# Minibinder recognition of a DUF3027 domain-containing protein

The target was a DUF3027 domain-containing protein.

Target sequence: MTDAARPGSAEGRPWSGDDAGHNDACHQRWRQRLRRDTGGPGYREKWYDEQCGGCRYWIALRGELGRDYGACTHPGSAHDGQVRFEHDGCPVFTERADGSFG

Starting binder: GLSPQIKSLFMDLFKPIANLIKQYKELNGGDTEPTDEQLELVKEEVLEIIKNSDYSEDDKAQLTELVNRFIELKKENPGKISTQKIFSAVILQ

Modelled complex:
């Protein structure tokens, strides 16, 4: 049972990564900014074999947002330090040896 | 080609496909590609994901065909072409 009418109760606010409402709101805003439509006209065909989610330098966000988003940590990439959509492409993509994704 | 919707739905299947393949490589000792029999098991698991989805029957049929094609290309190219490149070849057909 949650007490939505009493913010700051003894049970406190959950970590934002476990807050379904917060995550849903983030997905809505980030869908518009991060070009999640992989079938759409803005998606480049070359990205299908260089997807950031398969890059060795990809670190998925913890929690529900990590299902779609992660940070690029490639020091030679223009995207280093940025949150990326896992299906975005990158010209310096480096595939993981184990072929994993996410 | 493929409709924008089918491309998008098939992209959503890439993560489970890639990670199942990784799991079978791990079972083989880490460096050995999945066998044809293991790739059939990957196909069955992904087809179960499609079956249990709320996609339309037409979308399910199209996605099933794409998964079948992916698995056949993977079998035909053992260790020669990365999983992402095979995926790209299927989605761009």

All structures and binding effects here were computed, not measured, and may be mistaken.

## Helix 1 and the approach to helix 4

Round 1 made the swaps Lys15Met and Lys25Ala in the starting binder, the first template, and ranked far worse. In binder helix 1, Lys15 had formed a salt bridge with target Glu86, hydrogen-bonded to the Arg67 backbone and rested against Phe101, while Lys25 had only grazed target Ala97 and Asp98. The variant could not be placed reliably. Methionine cannot supply lysine's polar bonds, a likely cause, although the pairing left the blame unassigned.

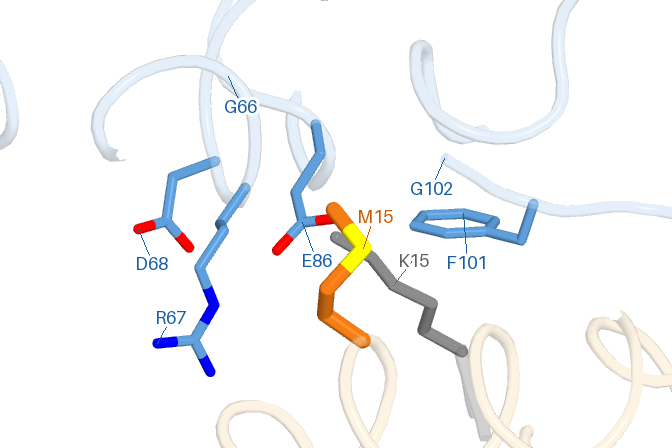
Lys15Met near target Arg67, Glu86 and Phe101, with the old side chain gray, the new one orange and target residues blue. In every panel, a dashed line is a polar contact in that particular model; the text follows the consensus of the predictions, so the two can differ.

Round 2 paired Ser82Tyr with Phe87Leu and was predicted to be harmless, though no improvement, so the template stayed. Binder loop residue 82 exchanged a hydrogen bond to target Glu95 for a faint touch on Gly99, and position 87, in helix 4, had no lasting partner either way. The binder shifted, its Met11 leaving target Thr38, Tyr43 and Tyr48 for Phe101, so new contacts may have offset the losses.

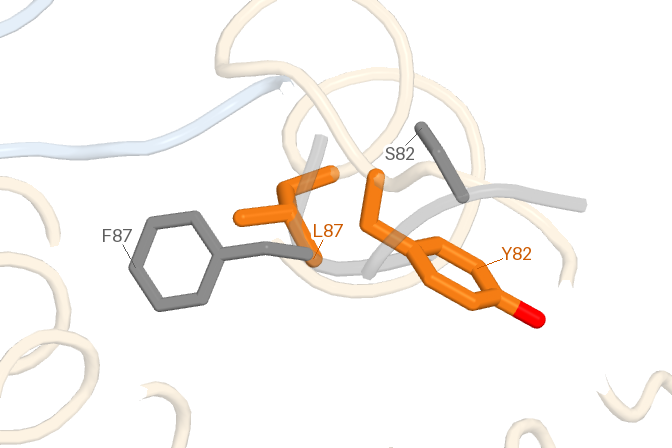
Ser82Tyr and Phe87Leu, with the old binder laid onto the new pose.

Ser8Glu and Ala18Lys, in round 3, were expected to hurt. Both original residues had only skimmed the target. Glu8 formed salt bridges with target Arg31 and Arg35 but lay near the like-charged Asp37. Lys18 paired with target Glu95, bonded to the Gly99 backbone and leaned on Phe101. Repulsion, or the cost of stripping water from charged groups, may have outweighed the new bonds.

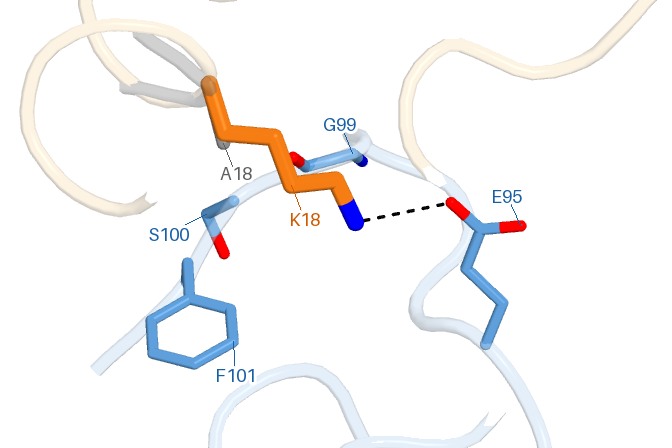
Ala18Lys beside target Glu95, Gly99, Ser100 and Phe101.

## Around target Tyr48 and Phe101

In round 4, Ser88Ala left predicted affinity about the same and was not kept. Alanine lay against target Tyr48 and Asp49 just as serine had, suggesting that the hydroxyl contributed little.

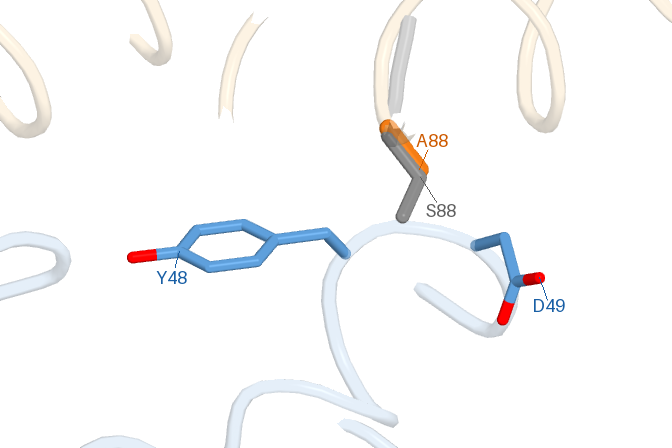
Ser88Ala with target Tyr48 and Asp49.

Round 5 tried Phe14Thr, which ranked level with the template and was set aside. The binder's ring had rested on target Phe101. Threonine met both Phe101 and Gln51, and binder Ser8 gained a hydrogen bond to target Thr38. An aromatic ring therefore seemed dispensable here.

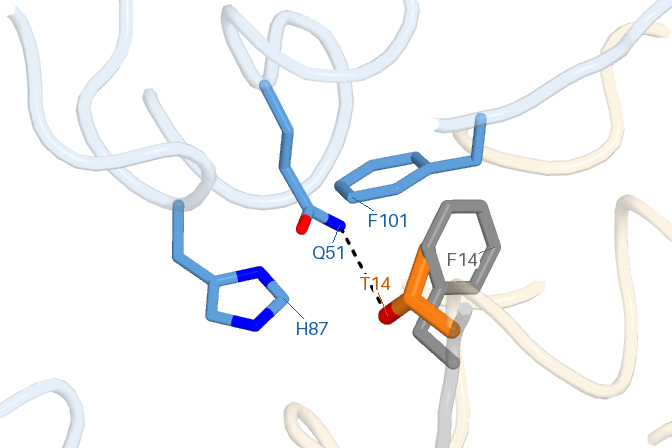
Phe14Thr among target Gln51, His87 and Phe101.

## Along binder helix 1

For Pro4Ser with Ser8Leu, in round 6, the predicted effect was negative. Proline's packing against target Gly39 gave way to a hydrogen bond to that residue's backbone, and Leu8 settled on target Thr38, which serine had hardly reached. These contacts did not explain the decline.

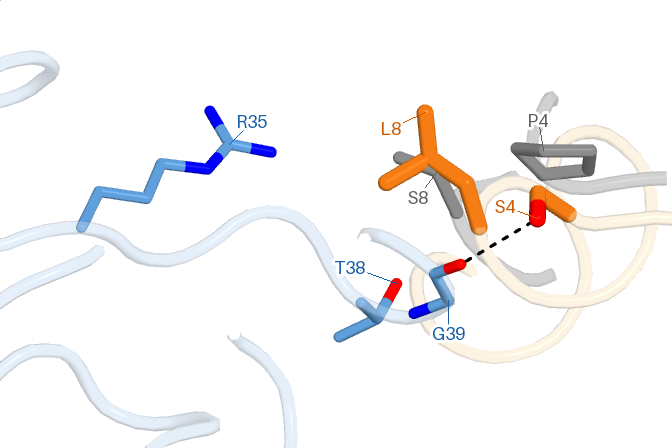
Ser8Leu and Pro4Ser near target Arg35, Thr38 and Gly39.

Round 7 combined Lys7Arg and Asn19Leu, and predicted affinity was lower. Binder residue 7 traded contact with target Gly39 for a salt bridge to Glu45. Asn19 had hydrogen-bonded to the backbone of target Phe101, whereas leucine, lacking an amide side chain, found no stable partner. That loss was a plausible cause, though this round did not separate the swaps.

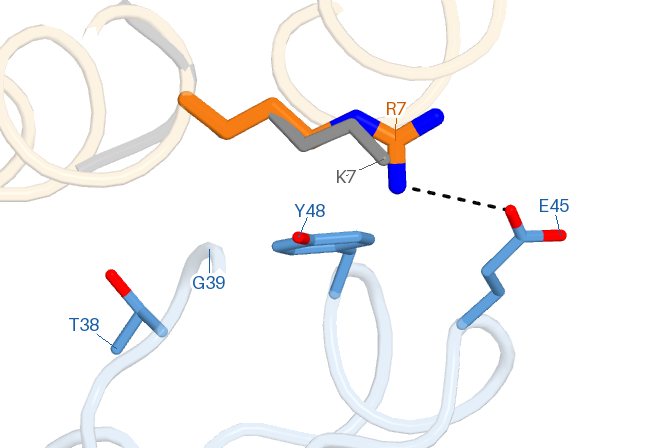
Lys7Arg with target Thr38, Gly39, Glu45 and Tyr48.

Asp12Glu and Lys22Ala came together in round 8, ranked better and entered the template. Binder residue 12 remained peripheral, brushing target Arg35 instead of His87, and Ala22 kept lysine's contacts with target Asp98 and Ser100. Nearby, binder Asn19 gained packing against target Phe101, and binder Lys25 bonded to the backbone of target Ala97. A shorter residue 22 may have let the helix settle, but neither swap could be credited alone.

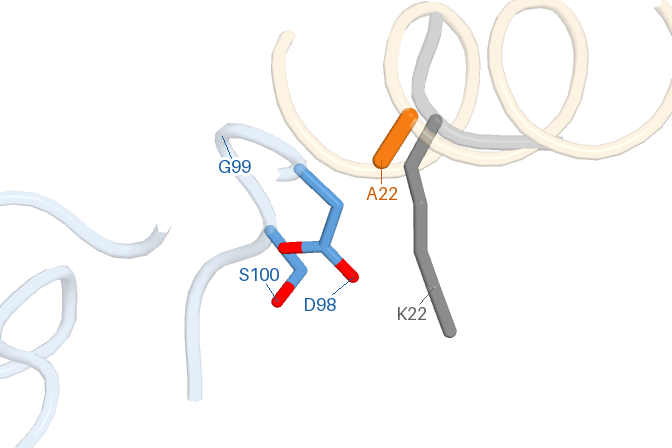
Lys22Ala beside target Asp98, Gly99 and Ser100.

Lys25Glu, in round 9, was predicted to be harmful. Lysine's hydrogen bond to the backbone of target Ala97 disappeared, leaving glutamate in marginal contact with Asp98. A carboxylate cannot donate that bond, and its charge probably suited this acidic loop poorly.

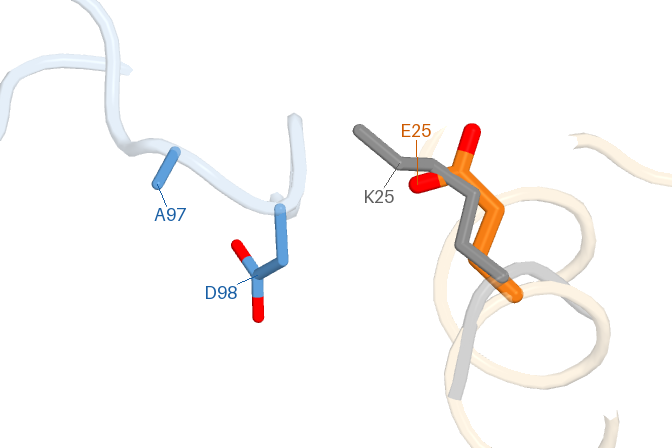
Lys25Glu near target Ala97 and Asp98.

Round 10 introduced Asn19Ser, which ranked worse. Asparagine had both lain against target Phe101 and bonded to its backbone, while serine held no persistent contact. Together with the earlier leucine, this suggested that the position needed reach as well as polarity.

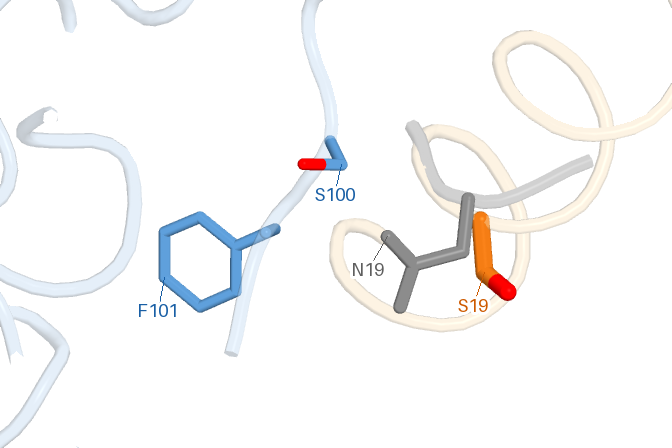
Asn19Ser with target Ser100 and Phe101.

## Target Asp49 and the loop around Phe101

In round 11, Ser88Lys was expected to help, and it was carried forward. Lysine preserved the packing against target Tyr48 and Asp49 and added a salt bridge to Asp49. Since alanine had made no difference here, the gain probably came from the complementary charge.

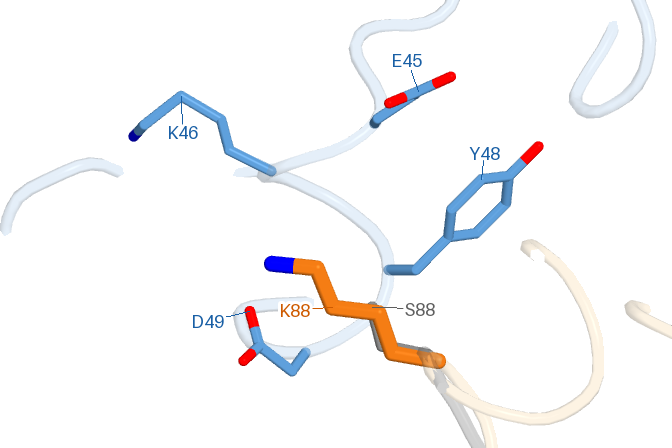
Ser88Lys among target Glu45, Lys46, Tyr48 and Asp49.

Ala18Ser followed in round 12, with a negative predicted effect. Like alanine, serine only brushed target Gly99, Ser100 and Phe101. Farther off, binder Pro4 lost target Gly39 and binder Phe14 gained target Gln51. The contacts gave no clear explanation, though a hydroxyl without a bonding partner may have been costly.

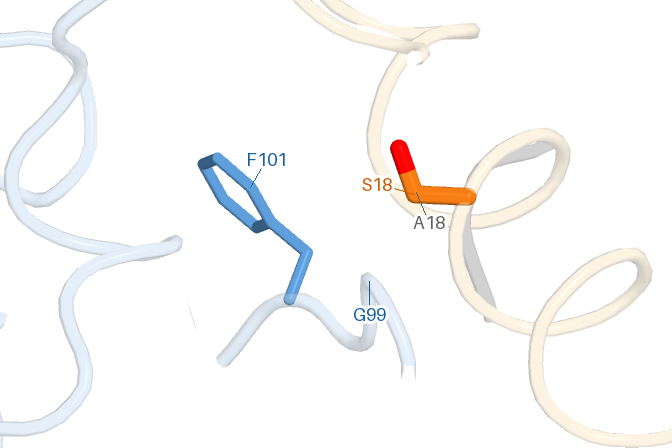
Ala18Ser beside target Gly99 and Phe101.

Round 13 tested Lys15Phe, and predicted affinity was far lower. No dependable bound arrangement emerged. Phenylalanine offered a nonpolar surface but could replace neither lysine's salt bridge to target Glu86 nor its bond to the Arg67 backbone. This single swap supported the inference that losing Lys15 had also driven the first round's result.

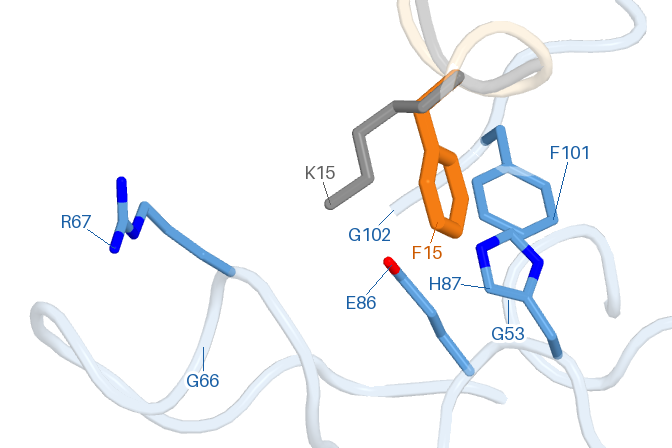
Lys15Phe laid onto the earlier design's pose, near target Arg67, Glu86, His87 and Phe101.

Lys85Arg and Lys88Met, in round 14, ranked worse. Arg85 retained lysine's packing and salt bridge with target Asp49. Met88 still lay against target Tyr48 and Asp49 but, being uncharged, lost its bridge. This fitted a preference for positive charge at binder position 88, although a cost from arginine could not be excluded.

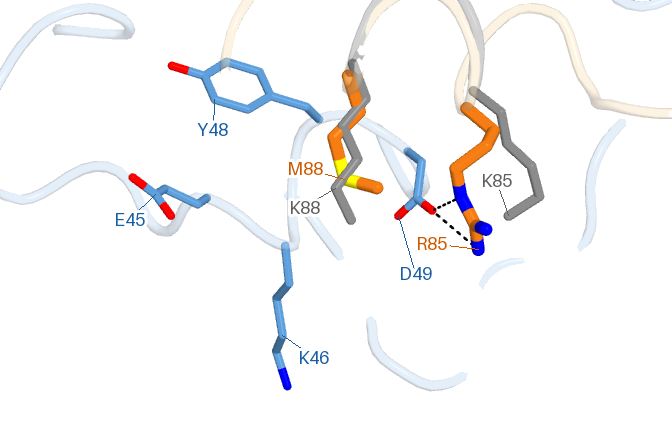
Lys88Met and Lys85Arg with target Glu45, Lys46, Tyr48 and Asp49.

## The target loop from Glu95 to Phe101

Round 15 brought Lys25Arg and Asp31Ser, with a neutral predicted effect, and the template was unchanged. Arg25 lay against target Asp98 and bonded to its backbone instead of that of Ala97, so one positive hydrogen-bond donor apparently stood in for another. Binder loop residue 31 had no regular target contact in either form.

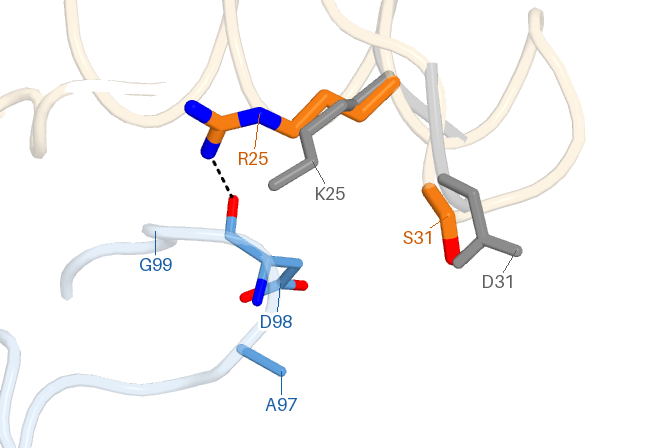
Lys25Arg and Asp31Ser, with target Ala97, Asp98 and Gly99.

With Thr83Asn in round 16, predicted affinity was higher, and the variant became the template. Threonine, at the start of helix 4, had made no consistent contact, whereas asparagine hydrogen-bonded to the backbone of target Gly99. Binder Gln84 also gained packing against target Glu95, as did binder Phe87 against target Tyr48. The longer polar side chain probably helped tie this helix to the target loop.

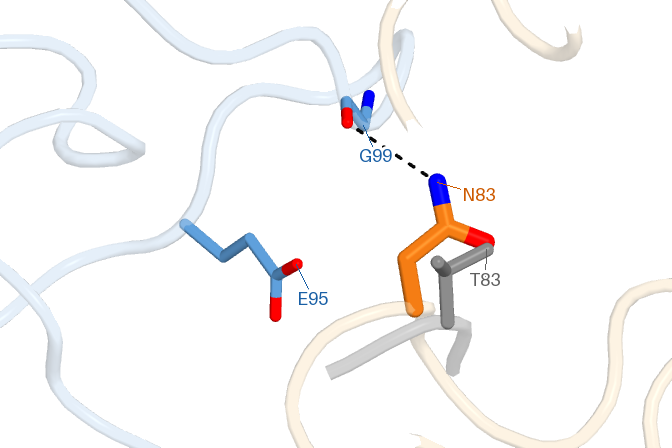
Thr83Asn near target Glu95 and Gly99.

Ala18Val, in round 17, was expected to hurt. Valine pressed against target Phe101, which alanine had only grazed, but the bond from binder Asn83 to target Gly99 vanished. Binder Ala22 and Gln84 also lost their packing against target Asp98 and Glu95, respectively. Extra bulk may have displaced the loop, consistent with the lower ranks of the serine and lysine variants.

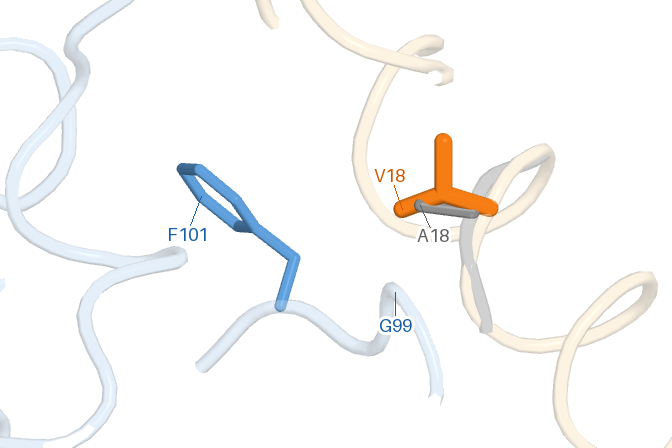
Ala18Val beside target Gly99 and Phe101.

## The interface as a whole

The best design was the template from round 16, carrying Asp12Glu, Lys22Ala, Thr83Asn and Ser88Lys. It ranked far better than the start, and its interface was modelled with confidence.

Final binder: GLSPQIKSLFMELFKPIANLIAQYKELNGGDTEPTDEQLELVKEEVLEIIKNSDYSEDDKAQLTELVNRFIELKKENPGKISNQKIFKAVILQ

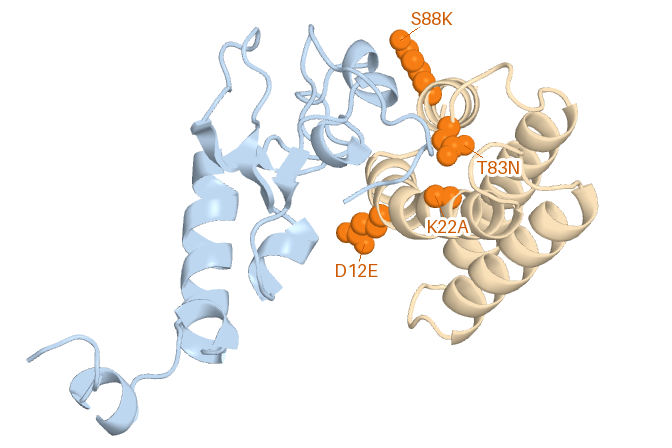
The final complex, with the target pale blue, the binder pale orange and side chains that differ from the start as orange spheres.

The predictions favored a binder that engaged this target through helices 1 and 4. On helix 1, the clearest need was lysine at 15, facing target Glu86 and the Arg67 backbone. The target's terminal loop was best matched by alanine at 18, asparagine at 19 and a positive hydrogen-bond donor at 25, while alanine at 22 was supported only alongside Glu12. Binder Met11 supplied nonpolar packing against target Thr38, Tyr43, Tyr48 and His87, but was never varied.

On helix 4, the predictions favored asparagine at 83 for the backbone of target Gly99, and lysines at 85 and 88 for target Asp49. Binder Phe87, Ile91 and Leu92 covered target Tyr48, and binder Gln84 bonded to the backbone of target Glu50 and Gln51, though none of these was tested singly. The predictions argued against nonpolar replacements at 15, anything larger than alanine at 18, a short or nonpolar residue at 19, an acid at 25 and removal of the charge at 88.